# Swapping residues in a nanobody against an OmdA domain protein

The target is an OmdA domain containing protein from Actinomycetes.

Target sequence: MNPLVFADADAFAAWLDEHHTQEEAIWLKIAKKGSPHRTLSNMDAVEVGLCYGWISSHRKPLDQDFFLQRYSRRRPRSPWSQVNKDLVAKLTADGRMRPPGQAEVDAAQADGRWT

Starting nanobody binder, numbered sequentially along the chain: EVQLVESGGGLVQPGGSLRLSCAASGFNISTRAMAWFRQAPGKEREGVSGIRGFTRKTYYADSVKGRFTISSDNAKNTVYLQMNSLRPEDTAVYYCARAKDYGVTGLGPEDFDYWGKGTLVTVSS

Backbone model:
Amino acid sequence: MNPLVFADADAFAAWLDEHHTQEEAIWLKIAKKGSPHRTLSNMDAVEVGLCYGWISSHRKPLDQDFFLQRYSRRRPRSPWSQVNKDLVAKLTADGRMRPPGQAEVDAAQADGRWT
Amino acid sequence: EVQLVESGGGLVQPGGSLRLSCAASGFNISTRAMAWFRQAPGKEREGVSGIRGFTRKTYYADSVKGRFTISSDNAKNTVYLQMNSLRPEDTAVYYCARAKDYGVTGLGPEDFDYWGKGTLVTVSS
Repeated sequence: MNPLVFADADAFAAWLDEHHTQEEAIWLKIAKKGSPHRTLSNMDAVEVGLCYGWISSHRKPLDQDFFLQRYSRRRPRSPWSQVNKDLVAKLTADGRMRPPGQAEVDAAQADGRWT
Repeated sequence: EVQLVESGGGLVQPGGSLRLSCAASGFNISTRAMAWFRQAPGKEREGVSGIRGFTRKTYYADSVKGRFTISSDNAKNTVYLQMNSLRPEDTAVYYCARAKDYGVTGLGPEDFDYWGKGTLVTVSS
């Protein structure tokens, strides 16, 4: 396992724009609160992921300063949490949603997973 | 093919306003920092303002802060520069530019890989 480190949301967005269809999953190395290191936060990573049809899942401890967070493409028919539905509404209102993220939303609406 | 097409330049009196547009094609502006530069006759090209692609955080040269506003419309793939309270020293050809990568935060011209042809702004009475 070779975790990726991103400095911020712009870095992760650029990576996903290029790789979101070429990779199925990655592990992000994210700095804990209180760590002297700065990385992309998990809150920001969730938002960027949603724009590209990617979602967080398992989290693993690493050390005092970092944790590992898995991000992957949504599987067909994956369920939607209310938190993620709310974030999609925010991202859509902000004009930040991207076609691959919208496609996952549309699919969930079409097959009843959104309600 | 990457293209940047500026528009909106013209002649305006001191104290006036102009809005510049930069229509981008061949890439998504949401994945790059974008910036406006300007070059007056006999002077070096200088950075005016920049905007981050995803976060949309903005930054400005001191000489234009408070008078100019950069913005973007990711759906139209377009960057704007609203220029208010224009002065004769703002007279220049204004260029839209794309950063070489997502991480550029400065206004050094060497960090930008694609440039528009420019649009002339003349501030004169």

Every structure and binding effect described here is computed rather than measured.

## Trial 1: N to F at position 28, T to D at position 31

What do an aromatic ring and an acid in CDR1 do to the starting binder, our first template?

Result: Predicted affinity is far lower. In the template, N28 grazes target R98 and T31 rests against target D17, but the variant cannot be placed reliably. Repulsion between the new acid and target D17 is plausible, though the ring may also contribute.

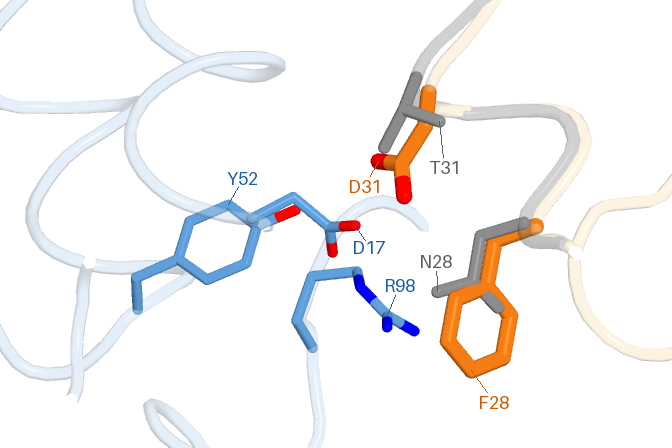
T to D at position 31 and N to F at position 28, overlaid on the template's pose, with old side chains gray, new ones orange and target D17, Y52 and R98 blue. Only one of the repeated predictions is pictured each time, with dashes for its possible hydrogen bonds; some don't hold up in repeat predictions, and the text doesn't count them.

## Trial 2: M to I at position 34, R to L at position 52, R to G at position 56

What happens when CDR2 gives up two arginines alongside a conservative CDR1 swap?

Result: The variant comes out far behind in the prediction. Template R52 forms salt bridges with target D8 and D10, R56 hydrogen-bonds to the backbone of target D94, and M34 has no steady contact. No convincing complex emerges after the swaps, probably because this acidic surface favors positive partners.

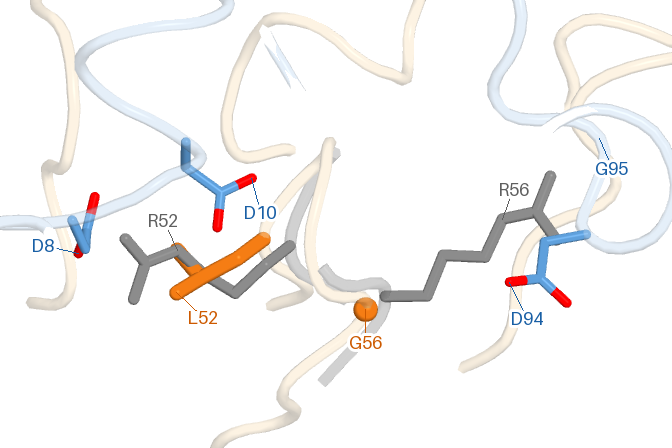
R to L at position 52 and R to G at position 56, with target D8, D10 and D94.

## Trial 3: S to Y at position 30, T to S at position 55

How does a larger CDR1 side chain fare with a smaller one in CDR2?

Result: The predicted effect is positive. Binder S30 only brushes target R98, whereas Y30 lies against target A13, Y52, R96 and R98. Binder S55 keeps threonine's backbone and side-chain hydrogen bonds to target D10, with less packing. The tyrosine's broad surface may explain the gain, but neither swap is tested alone. Both enter the template.

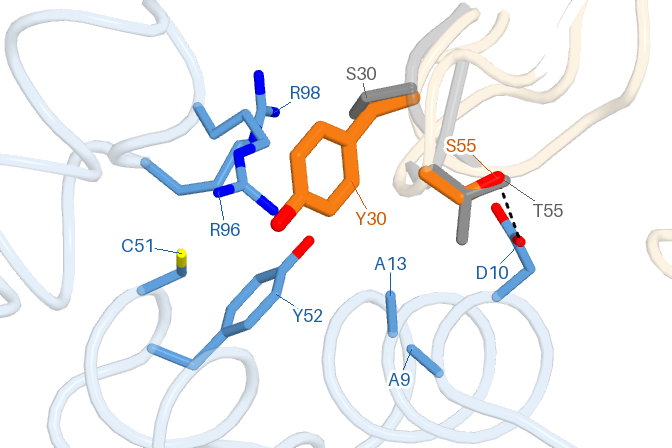
S to Y at position 30 and T to S at position 55, with target D10, A13, Y52, R96 and R98.

## Trial 4: R to W at position 52, Y to I at position 102

Do tryptophan in CDR2 and isoleucine in CDR3 suit this surface?

Result: The pair is computed to be strongly unfavorable. Binder I102 touches target A11 and A14 as the tyrosine does. W52, however, only skims target D10 and cannot form arginine's salt bridges, making it the likelier cause.

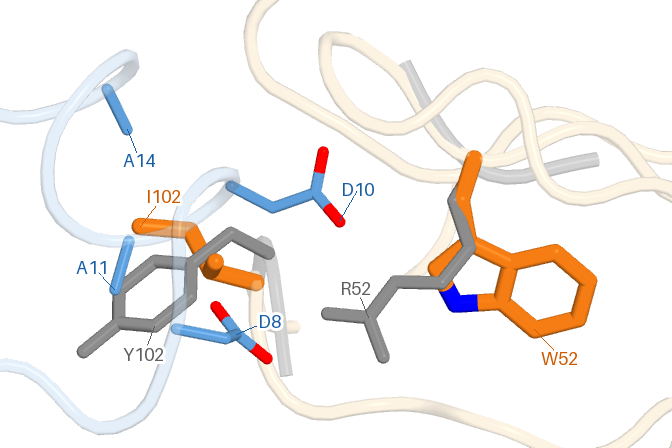
R to W at position 52 and Y to I at position 102, with target D8, D10, A11 and A14.

## Trial 5: N to G at position 28, S to K at position 55

What follows from glycine in CDR1 and an extra positive charge in CDR2?

Result: Predicted affinity is lower. Glycine removes the hydrogen bond that N28 makes to target D17 in this template. Binder K55 gains a salt bridge to target D44 but gives up the hydrogen bonds to D10, while binder R52 loses its bridge to target D8. The new contacts apparently cannot offset a looser hold around target D10.

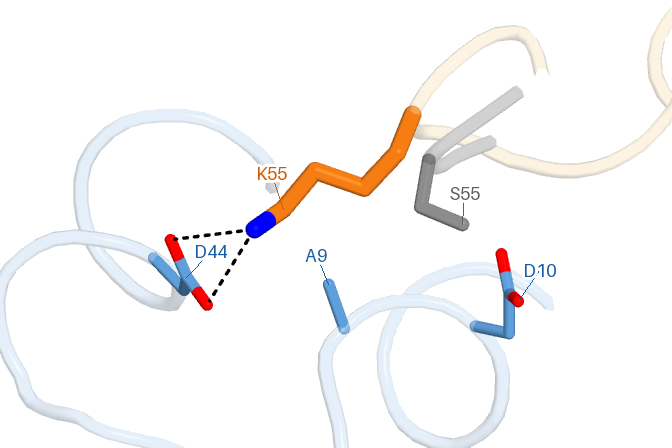
S to K at position 55, with target A9, D10 and D44.

## Trial 6: N to L at position 28, R to E at position 52

How does the binder respond to leucine in CDR1 and a charge reversal in CDR2?

Result: The predicted effect is strongly negative, and the binder finds no dependable placement. Leucine cannot reproduce N28's hydrogen bond to target D17. Glutamate would face target D8 and D10, likely turning attraction into repulsion.

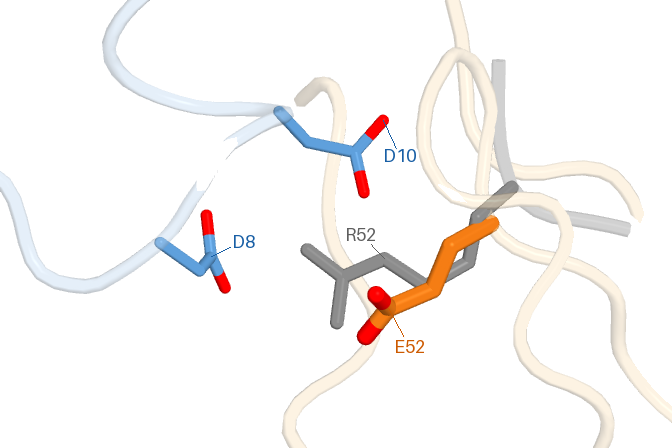
R to E at position 52, with target D8 and D10.

## Trial 7: N to T at position 28, R to K at position 52, Y to I at position 102

What if all three loops change while the charge stays the same?

Result: This combination comes out ahead in the prediction and becomes the template. Binder K52 keeps the salt bridge to target D8 and rests on D10 without bridging to it. I102 meets target D10 and A11 instead of A11 and A14, and T28 lacks the bond to target D17. These contacts do not explain the gain, but I102's presence adds to the suspicion on tryptophan in trial 4.

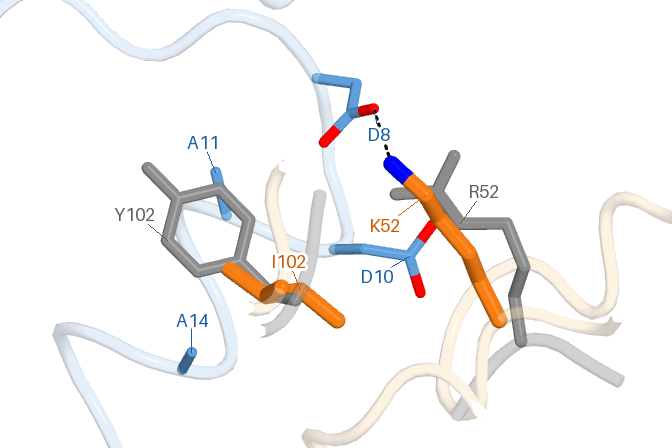
R to K at position 52 and Y to I at position 102, with target D8, D10, A11 and A14.

## Trial 8: K to H at position 52, G to N at position 53, S to D at position 55

Where do three polar swaps in CDR2 lead?

Result: Predicted affinity is much lower, with no trustworthy bound structure. Histidine, mostly neutral, is a poor substitute in K52's salt bridge to target D8. Aspartate puts an acid where S55 bonds to target D10, and asparagine adds bulk nearby. Any of these could contribute.

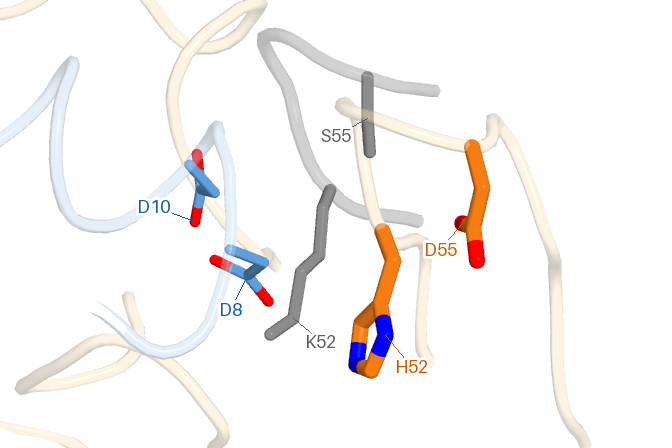
K to H at position 52 and S to D at position 55, with target D8 and D10.

## Trial 9: T to S at position 31, A to P at position 33

What comes of trimming a methyl group and adding a proline in CDR1?

Result: The prediction puts this variant far behind. Binder S31 retains threonine's contacts with target A14 and D17, and neither residue at 33 steadily touches the target. Binder F54 loses target C51, but the contacts hardly account for so large a drop. Proline may strain the loop's backbone.

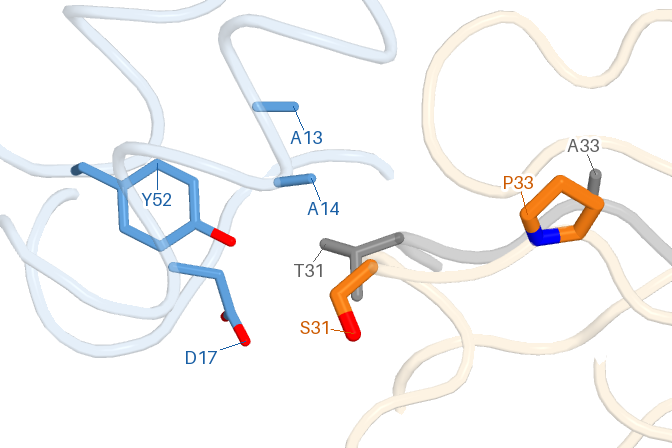
T to S at position 31 and A to P at position 33, with target A14 and D17.

## Trial 10: Y to Q at position 30, F to A at position 54

What is the effect of removing a ring from both CDR1 and CDR2?

Result: The change is computed to be highly unfavorable. Template Y30 lies against target Y52, R96 and R98, while F54 nestles among target A9, D10, A13, V48, C51 and R96. Without them the binder's position is uncertain, suggesting that one or both rings anchor it.

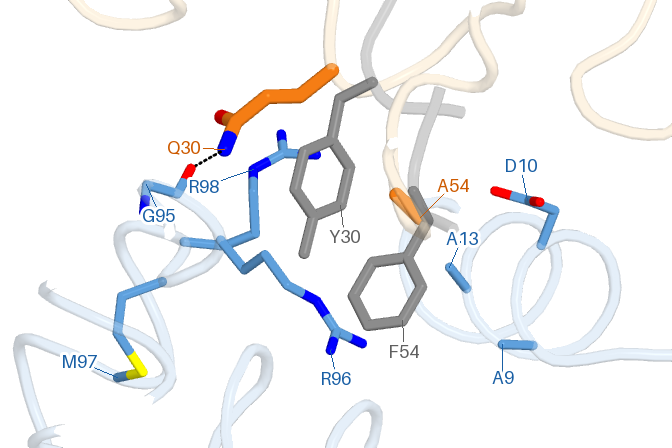
Y to Q at position 30 and F to A at position 54, with target A9, A13, R96 and R98.

## Trial 11: S to G at position 55, R to Q at position 56

How does a more flexible, less charged CDR2 perform?

Result: The swaps have a large negative predicted effect and leave no well-defined complex. Glycine lacks the hydroxyl that bonds to target D10, and glutamine may not reach the backbone of target D94 as arginine does.

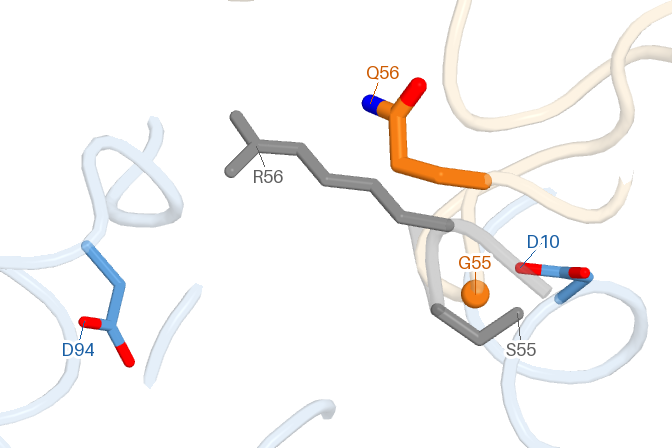
S to G at position 55 and R to Q at position 56, with target D10 and D94.

## Trial 12: T to S at position 31, M to T at position 34

What do two smaller side chains in CDR1 bring?

Result: Predicted affinity is higher, and both swaps join the template. Binder S31 keeps target D17 but leaves A14, and T34, like methionine, has no steady contact. Elsewhere, binder T28 gains a hydrogen bond to target D17 and framework N74 gains one to the backbone of target G95. Binder K52 loses its salt bridge, and F54 some packing. A subtle reseating may be responsible. Since trial 9 shares S31, the difference between them points to positions 33 and 34.

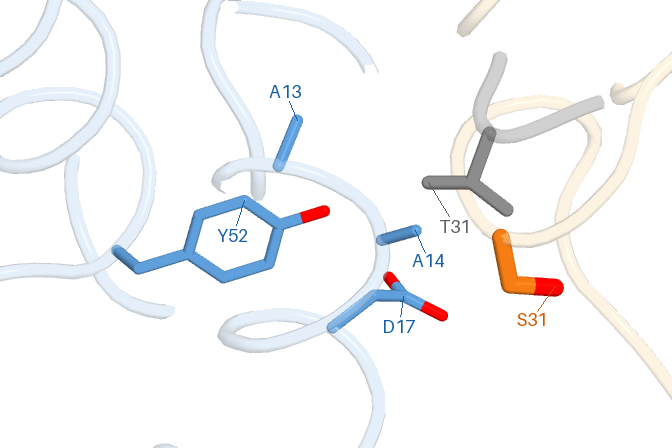
T to S at position 31, with target A13, A14, D17 and Y52.

## Trial 13: Y to N at position 30, S to K at position 31

Does CDR1 take to a short amide beside a lysine?

Result: This design falls far behind in the prediction. The binder shifts, with N30 only grazing target G95 and K31 grazing target R98. Tyrosine's packing and its bond to the backbone of target R96 disappear, as do hydrogen bonds to target D17 and D94. Losing the ring, or bringing lysine near an arginine, may unseat the loop.

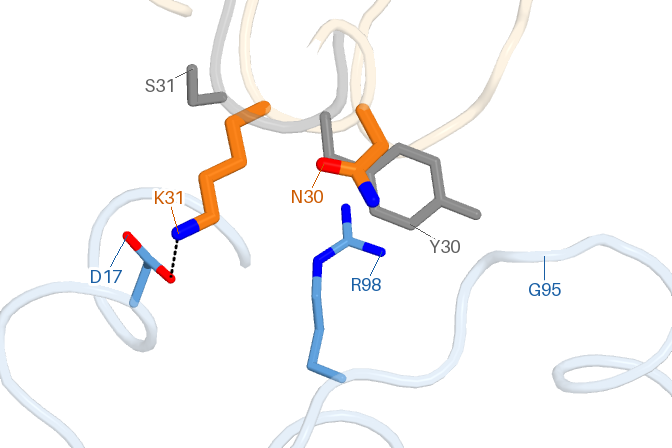
Y to N at position 30 and S to K at position 31, with the template overlaid on the new pose near target D17, G95 and R98.

## Trial 14: T to V at position 28, G to N at position 53, F to Y at position 54

What if CDR1 loses a hydroxyl while CDR2 gains a hydroxyl and an amide?

Result: Together they are computed to be unfavorable. Binder V28 cannot keep the hydrogen bond to target D17, and N53, like glycine, hardly meets target D10. Y54 preserves the ring's packing but loses the backbone bond to target D10, and binder N74 loses its bonds to target G95, M97 and R98. The missing hydrogen bonds are a plausible cause.

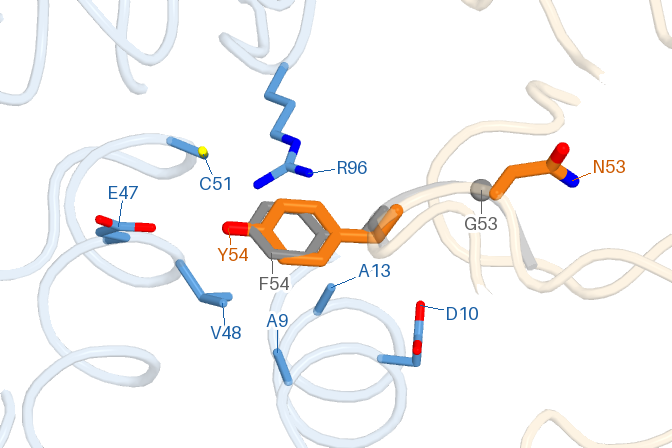
G to N at position 53 and F to Y at position 54, with target A9, D10, A13, V48 and R96.

## Trial 15: Y to I at position 30, S to N at position 31

How do a branched hydrophobic residue and an amide fare in CDR1?

Result: Predicted affinity is far lower. Binder I30 still touches target R96 and R98 but loses target Y52 and the bond to the R96 backbone. Binder N31 gains hydrogen bonds to target D17 and Y52, while binder T28 loses its hold on D17. The new bonds seem unable to replace what tyrosine provides.

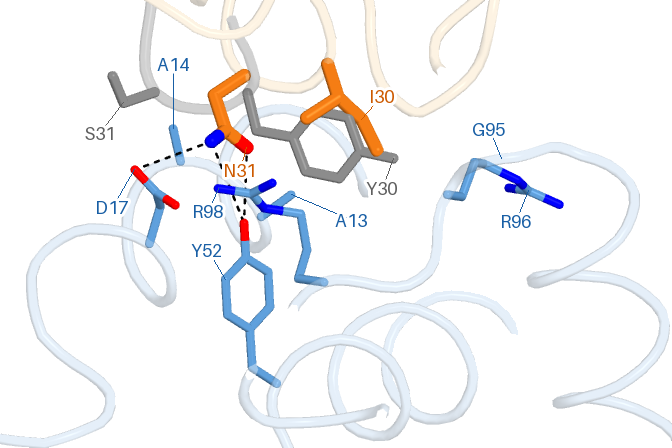
Y to I at position 30 and S to N at position 31, with target D17, Y52, R96 and R98.

## Trial 16: T to K at position 28, S to R at position 55

What happens when the binder offers positive charges to two target aspartates?

Result: The predicted effect is sharply negative, and no reliable binding mode appears. Template T28 and S55 hydrogen-bond to target D17 and D10, respectively. Long side chains may not fit these close contacts, despite their complementary charge.

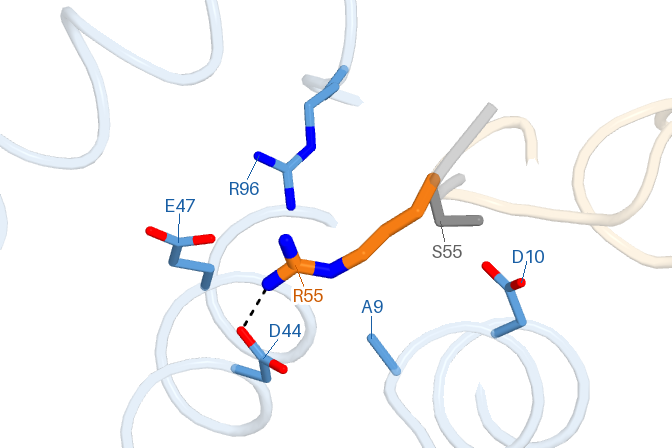
S to R at position 55, with target D10, D44, E47 and R96.

## Trial 17: Y to F at position 30, F to Y at position 54, S to T at position 55

What if the two rings trade places and threonine returns to CDR2?

Result: The variant comes out behind in the prediction. Binder F30 keeps its packing and adds target C51, but lacks the bond to the backbone of target R96. Binder Y54 and T55 retain the bonds to target D10, while T28 loses target D17. Lost hydrogen bonds may matter, as may a hydroxyl in the largely nonpolar site around position 54.

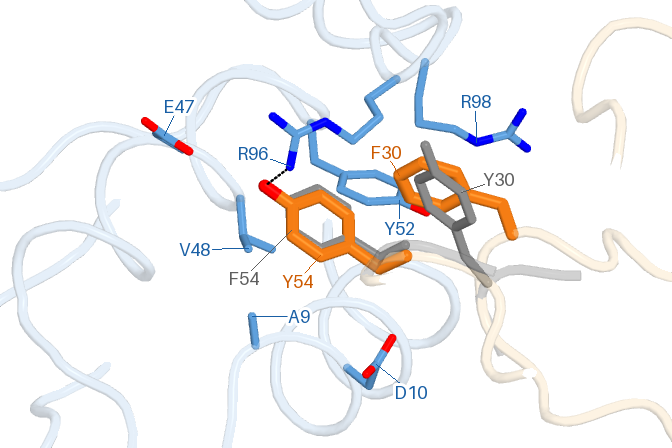
Y to F at position 30 and F to Y at position 54, with target D10, V48, Y52, R96 and R98.

## Trial 18: Y to F at position 30, F to L at position 54

How does phenylalanine in CDR1 combine with leucine in CDR2?

Result: This pairing is computed to be very unfavorable, and its placement is uncertain. Binder F30 permits a defined complex in trial 17, so suspicion falls on leucine, which may fill the space by target A9, A13, V48 and R96 less well than a flat ring.

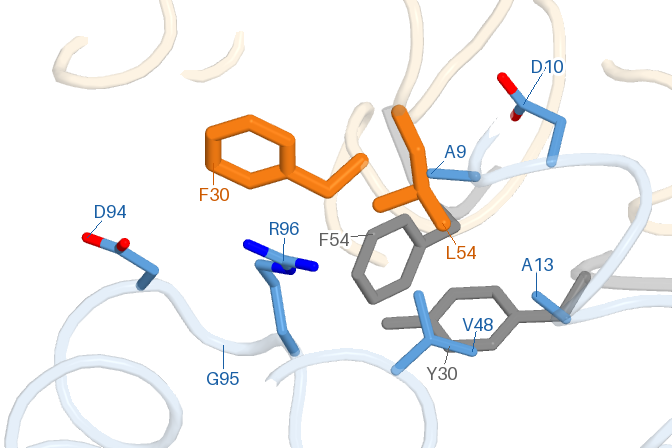
Y to F at position 30 and F to L at position 54, with target A9, A13, V48 and R96.

## The final design and what the target wants

The best design is the template from trial 12, far ahead of the start in the prediction. It carries T28, Y30, S31, T34, K52, S55 and I102.

Final sequence: EVQLVESGGGLVQPGGSLRLSCAASGFTIYSRATAWFRQAPGKEREGVSGIKGFSRKTYYADSVKGRFTISSDNAKNTVYLQMNSLRPEDTAVYYCARAKDIGVTGLGPEDFDYWGKGTLVTVSS

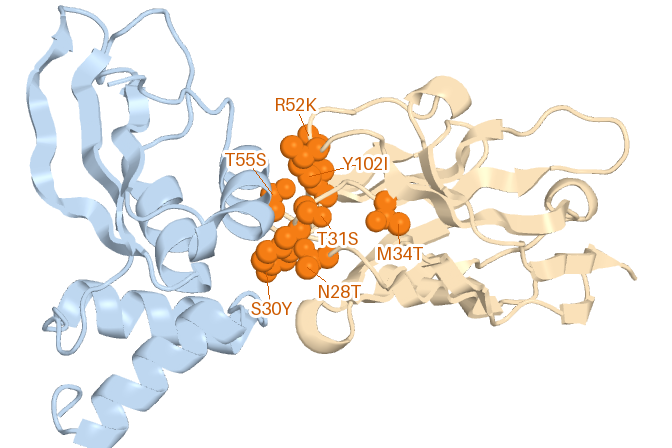
The final complex, with the target pale blue, the binder pale orange and side chains that differ from the start as orange spheres.

The predictions favor two aromatic anchors on the binder. Tyrosine at 30 covers target Y52, R96 and R98 and hydrogen-bonds to the R96 backbone. Phenylalanine at 54 sits among target A9, A13, V48 and R96.

Around these, they favor small hydroxyl-bearing side chains: S55 at target D10, and T28 and S31 at target D17. Binder position 52 does best with lysine or arginine near target D8 and D10, although the final model has no salt bridge there. Binder R56 and N74 bond to the target stretch from D94 to R98, and I102 covers target D10, A11 and A14.

The predictions disfavor designs with acids facing target D8, D10 or D17, long basic residues at binder position 55, proline at 33, or replacements for either anchor. Because every trial combines swaps, these preferences for individual positions remain inferences.